The target is the acyl carrier protein of bacterial citrate lyase, the small subunit that holds acyl intermediates during citrate cleavage.

Target sequence: MELKKTAVAGTMESSDIMVTVEPRESGGIVLELTSSVMKQYGRRIERVIRETAAELGVEHALICAVDKGALDCTVRARVSAAIFRAAERENITWEVGK

The binder is a nanobody of 125 residues, and its starting sequence is: QVQLVESGGGLVQAGGSLRLACIASGRTSSLLSTAWFRQAPGKEREFVAAINLRGGSTYYGESVKGRFTISRDNAKNTVYLQMNRLKPEDTAVYFCAASRTLWNIMDEPEFYDFWGQGTQVTVSS

The site on the target combines a strand running from Val30 to Ser35 with a helical face bearing Met38, Lys39, Gly42, Arg43, Glu46 and Arg50. The loop around Arg24 to Gly28 and the strand residues Leu62 and Cys64 lie at its margin. Both chains are numbered sequentially, so nanobody positions follow no antibody numbering scheme.

All structures and binding effects here are model predictions, and experiments might show something different. Each round makes one change to the template, meaning the best design so far, which is initially the starting nanobody.

## Round 1: Thr101Leu

Binder Thr101, in CDR3, rests against target Leu31 and hydrogen-bonds to Glu46 and Arg50. The prediction is that Thr101Leu greatly weakens binding. The variant has no reliable placement on the target, so its contacts cannot be read. Leucine is larger and lacks a hydroxyl, and either difference could unsettle this partly polar spot.

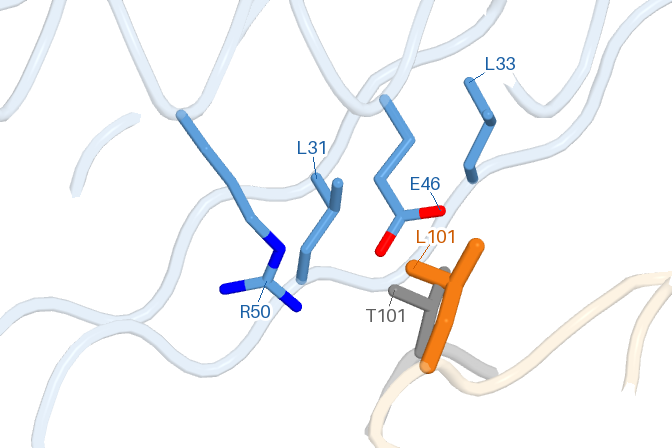
Thr101Leu near Leu31, Leu33, Glu46 and Arg50, with the old side chain in gray, the new one in orange and target residues in blue. Here and below, any dashes link polar atoms that lie close in one sampled model; the text counts only contacts that most of the models share.

## Round 2: Tyr112Asp

Tyr112, in the binder's CDR3, only grazes target Arg43. Introducing Tyr112Asp sharply lowers the predicted affinity. Where this variant sits is uncertain, and so faint an original contact does not explain the loss. The aromatic ring may support the shape of CDR3 itself.

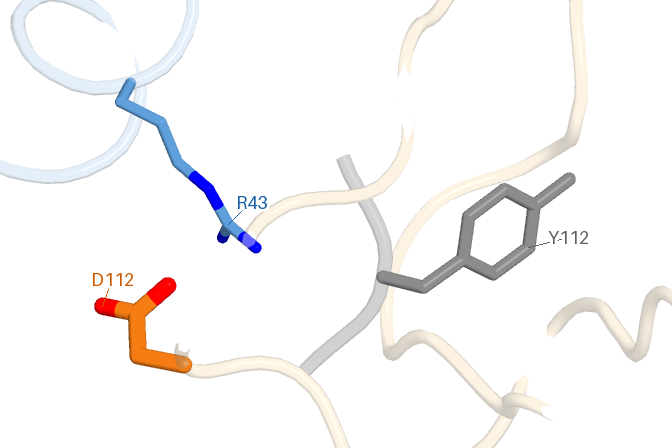
Tyr112Asp beside target Arg43, with the variant laid onto the earlier design's pose.

## Round 3: Arg100Gly

Binder Arg100, in CDR3, makes a backbone hydrogen bond to target Arg50, while holding its own positive charge close to that residue. The modelled interaction of the Arg100Gly variant gains strength, and it becomes the template.

Glycine keeps the bond to Arg50 and adds a backbone hydrogen bond with target Leu31, although binder Phe111 loses touch with target Lys39. Removing the arginine probably relieves charge repulsion and lets the loop settle against the strand.

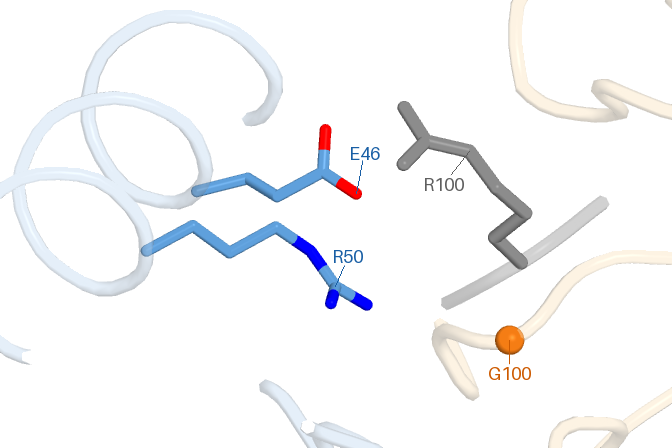
Arg100Gly with target Glu46 and Arg50.

## Round 4: Thr101Ile

In the new template, Thr101 still lies against target Leu31 and hydrogen-bonds to Glu46 and Arg50. If Thr101Ile is introduced, the computed verdict is severe impairment. No dependable binding arrangement emerges. Isoleucine shares threonine's branching at the beta carbon, so that feature seems insufficient in a larger side chain with no hydroxyl.

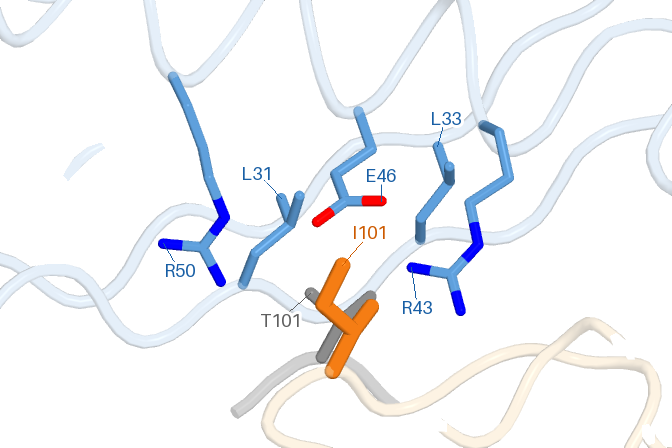
Thr101Ile among target Leu31, Leu33, Arg43, Glu46 and Arg50.

## Round 5: Phe111Val

The binder's CDR3 residue Phe111 leans on Arg43 of the target helix. In the Phe111Val variant, the predicted association is weaker than in the template. A backbone hydrogen bond to Arg43 replaces the side-chain packing. A broad aromatic ring can cover an arginine side chain, and valine is probably too short to do the same.

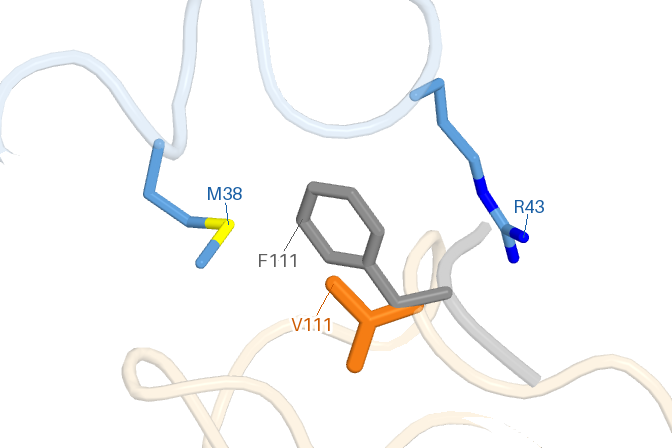
Phe111Val with target Met38 and Arg43.

## Round 6: Ser30Val

Binder Ser30, in CDR1, brushes target Gly27 and Val30. Following Ser30Val, the binder is expected to hold the target less tightly. The valine finds no lasting partner, and binder Gly100 loses its backbone bond with target Leu31. The branched side chain may shift CDR1 enough to disturb the neighbouring CDR3.

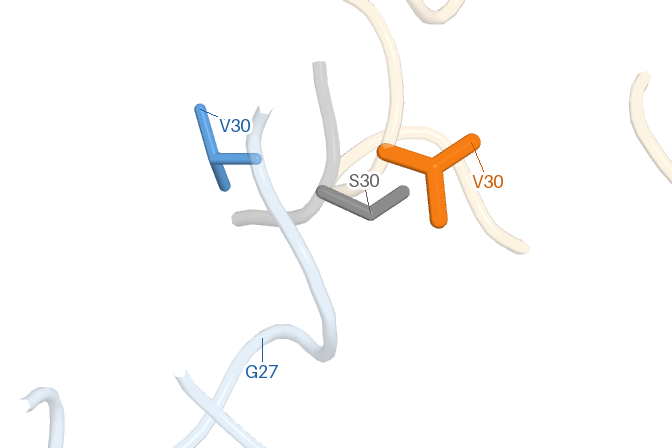
Ser30Val near target Gly27 and Val30.

## Round 7: Thr101Val

This change returns to binder Thr101, with its packing against target Leu31 and its hydrogen bonds to Glu46 and Arg50. The modelling suggests that Thr101Val weakens binding, though less drastically than leucine or isoleucine did.

The variant again cannot be placed with confidence. Valine nearly matches threonine in shape but has a methyl in place of the hydroxyl, which points to the hydrogen bonds as important. Extra bulk probably compounds the loss with the two larger residues.

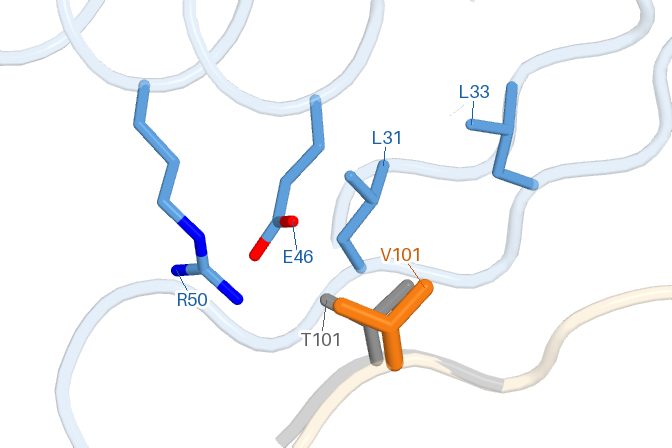
Thr101Val with target Leu31, Leu33, Glu46 and Arg50.

## Round 8: Trp103His

Trp103, in the binder's CDR3, spans the target's strand and helix, contacting Leu33, Met38, Gly42, Arg43 and Glu46. Introducing Trp103His lowers the computed affinity by a wide margin. The variant's position on the target is unresolved. Histidine is smaller and more polar, and probably cannot fill the space that the indole occupies over Gly42.

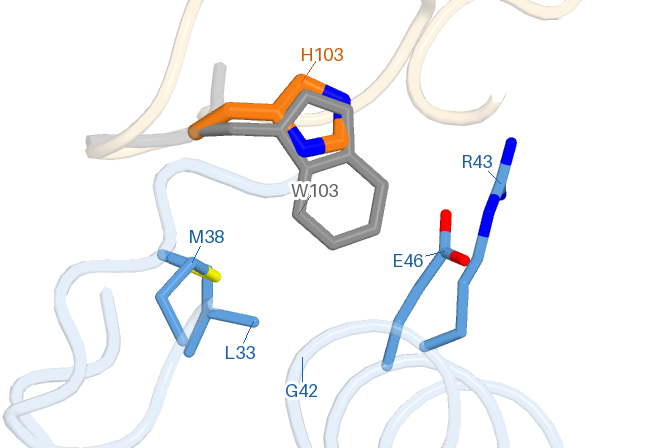
Trp103His, laid onto the earlier design's pose, among target Leu33, Met38, Gly42, Arg43 and Glu46.

## Round 9: Arg27Lys

Binder Arg27, in CDR1, makes only glancing contact with target Gly28. The predicted interaction of the Arg27Lys variant keeps about the strength of the template, and the change is not carried forward. Lysine makes no persistent target contact. Exchanging one long, positive side chain for another appears to matter little at this edge.

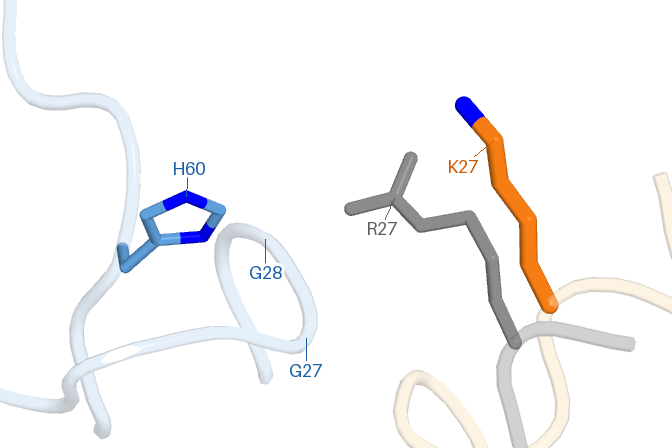
Arg27Lys near target Gly27, Gly28 and His60.

## Round 10: Leu102Val

Binder Leu102, in CDR3, pairs its backbone with target Leu31 and Leu33 and lays its side chain against Glu32. If Leu102Val is introduced, the predicted verdict is improvement. The variant becomes the template and retains Gly100.

The backbone bonds persist, the packing against Glu32 drops away in this model, and binder Arg54 gains contact with target Leu62. Valine favors an extended backbone, so it may steady the pairing with the target's strand.

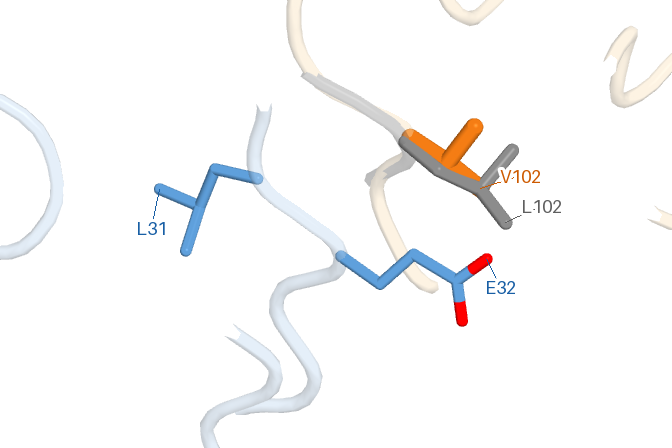
Leu102Val with target Leu31 and Glu32.

## Round 11: Leu32Tyr

The binder's Leu32, in CDR1, sits against target Val30 and Leu31. In the Leu32Tyr variant, the modelled association is far weaker than in the template. No trustworthy arrangement of the complex is found. A long, rigid aromatic side chain may be too much for the space beside the strand.

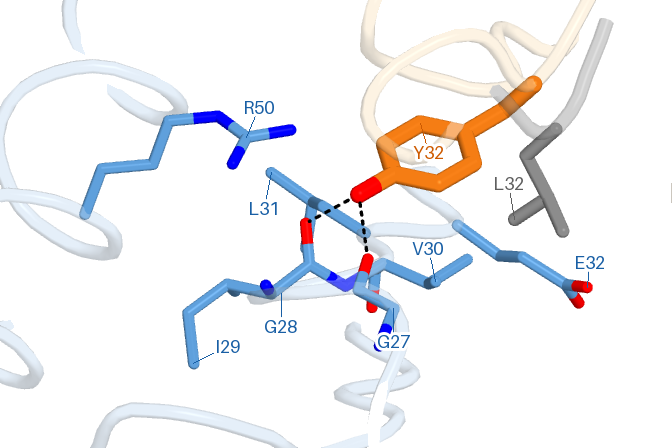
Leu32Tyr with target residues Gly27 through Glu32 and Arg50.

## Round 12: Gly100Lys

Binder Gly100 uses its backbone to hydrogen-bond with target Leu31 and Arg50. Following Gly100Lys, the binder is predicted to bind far less tightly. Both bonds survive, but a positive charge again sits close to Arg50. Repulsion is a likely contributor, as it was with the original arginine.

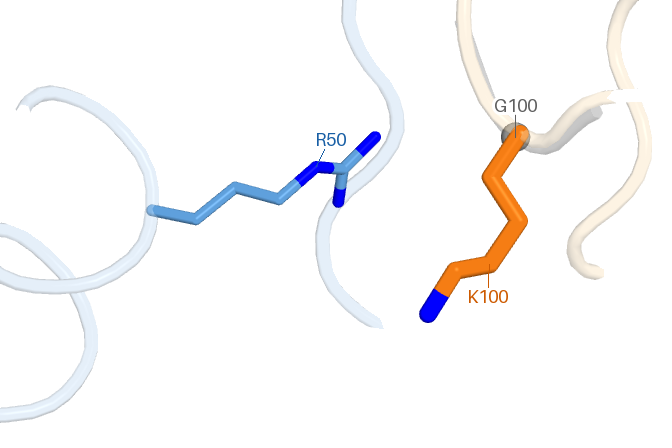
Gly100Lys beside target Arg50.

## Round 13: Ile105Asp

Ile105, in the binder's CDR3, nestles against target Met38 and Lys39. The calculation indicates that Ile105Asp strengthens binding, and the change joins Gly100 and Val102 in the template.

Aspartate touches the same residues, so the contacts alone do not account for the gain. Its negative charge may suit a helix face carrying Lys39 and Arg43, although it forms no salt bridge in the model.

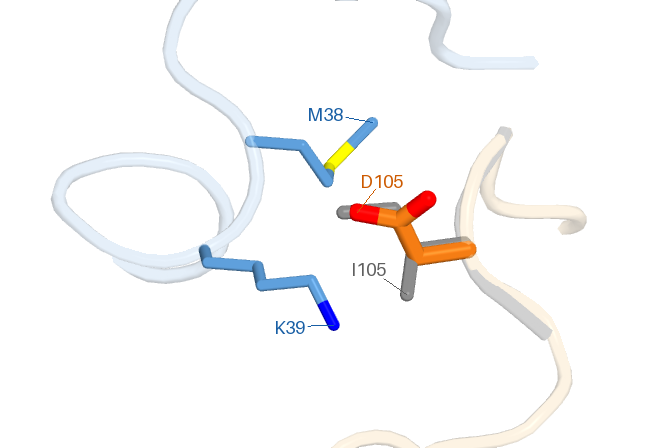
Ile105Asp with target Met38 and Lys39.

## Round 14: Leu32Ala

In the current template, binder Leu32 rests on target Val30. Introducing Leu32Ala leaves the expected affinity about the same, and the template keeps its leucine. Alanine only skims target Val30 and Leu31. Taken with the tyrosine result, this suggests that leucine's packing contributes little and that the position tolerates shrinking much better than growing.

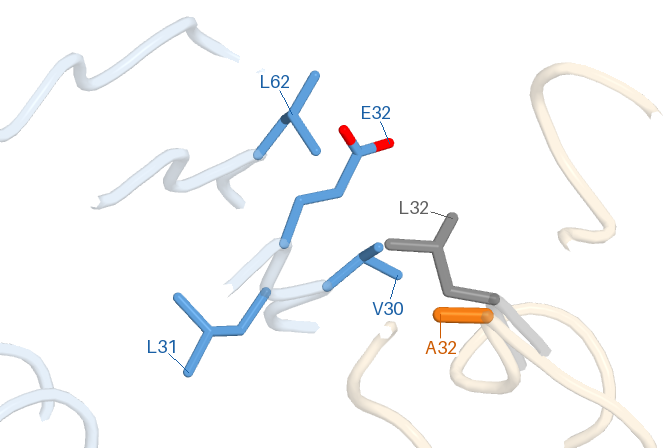
Leu32Ala near target Val30, Leu31, Glu32 and Leu62.

## Round 15: Asn52Tyr

Binder Asn52, in CDR2, lies just within reach of target Glu32. The computed interaction of the Asn52Tyr variant loses a great deal of strength against the template.

Tyrosine both hydrogen-bonds to Glu32 and presses against it, and binder Arg54 gains a salt bridge with target Glu22. Meanwhile, binder Asp105 loses contact with target Met38. These contacts do not readily explain so large a loss, though the ring may nudge the nanobody out of its preferred fit.

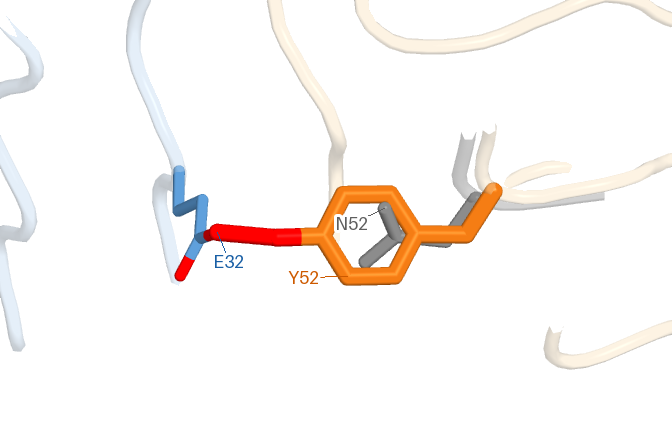
Asn52Tyr beside target Glu32.

## Round 16: Gly100Met

Binder Gly100 has no side chain and meets target Leu31 and Arg50 through backbone hydrogen bonds. If Gly100Met is introduced, the modelled verdict is impairment, though milder than with lysine, and the template stands.

Methionine keeps both bonds and carries no charge, so repulsion cannot be the whole story at this position. Glycine's small size or backbone freedom probably helps too, with a positive charge adding a further penalty.

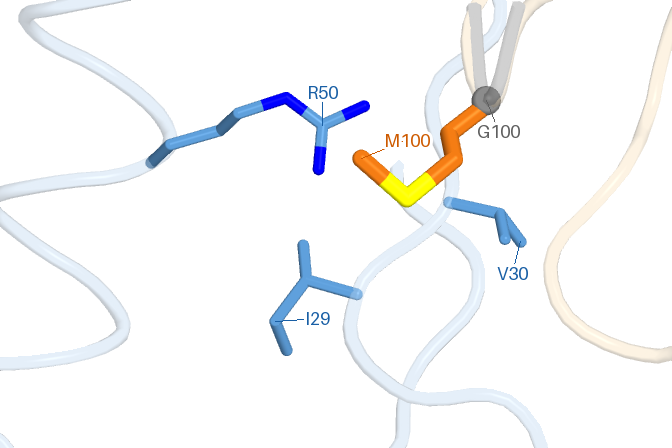
Gly100Met with target Ile29, Val30 and Arg50.

## The resulting design

The best design overall is the template from round 13, which carries Arg100Gly, Leu102Val and Ile105Asp, all in CDR3. It is predicted to bind far better than the starting nanobody, and its interface is modelled with confidence.

Final sequence: QVQLVESGGGLVQAGGSLRLACIASGRTSSLLSTAWFRQAPGKEREFVAAINLRGGSTYYGESVKGRFTISRDNAKNTVYLQMNRLKPEDTAVYFCAASGTVWNDMDEPEFYDFWGQGTQVTVSS

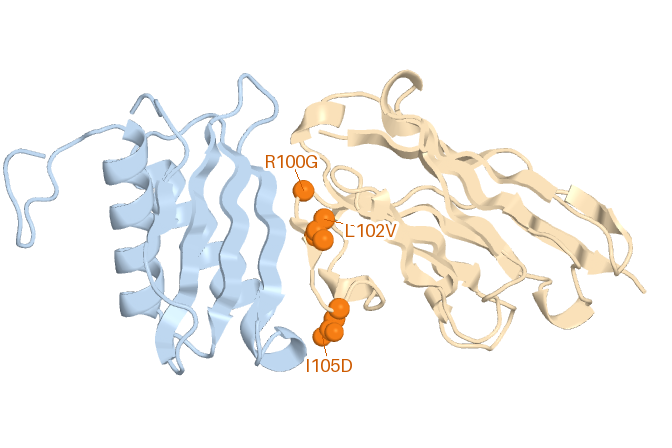
The whole final complex, with the target in pale blue, the binder in pale orange and the side chains that differ from the start as orange spheres.

## What this target wants

The predictions favor a CDR3 that pairs with the target's strand while covering the adjacent helix. Binder Gly100, Val102 and Asn104 make the backbone bonds to target Leu31 and Leu33, and Val102 also touches Glu32 in the final model. Glycine is preferred at 100, and the strand-forming valine at 102. Position 101 favors threonine, small and able to hydrogen-bond with target Glu46 and Arg50. Position 103 favors tryptophan's large ring between strand and helix.

Along the helix, the predictions favor aspartate at binder position 105, near target Lys39, and phenylalanine at 111, against Arg43. Binder Glu108, Asp113 and Arg54 form salt bridges with target Lys39, Arg43 and Glu32 respectively, but their importance is untested. Binder Tyr112 and Ser30 are best retained despite their light contacts, while lysine at 27 and alanine at 32 are tolerated.

The changes to avoid, on these predictions, are long or positive side chains at binder position 100, purely hydrophobic ones at 101, smaller replacements for the rings at 103, 111 and 112, and bulky aromatics at 32 or 52.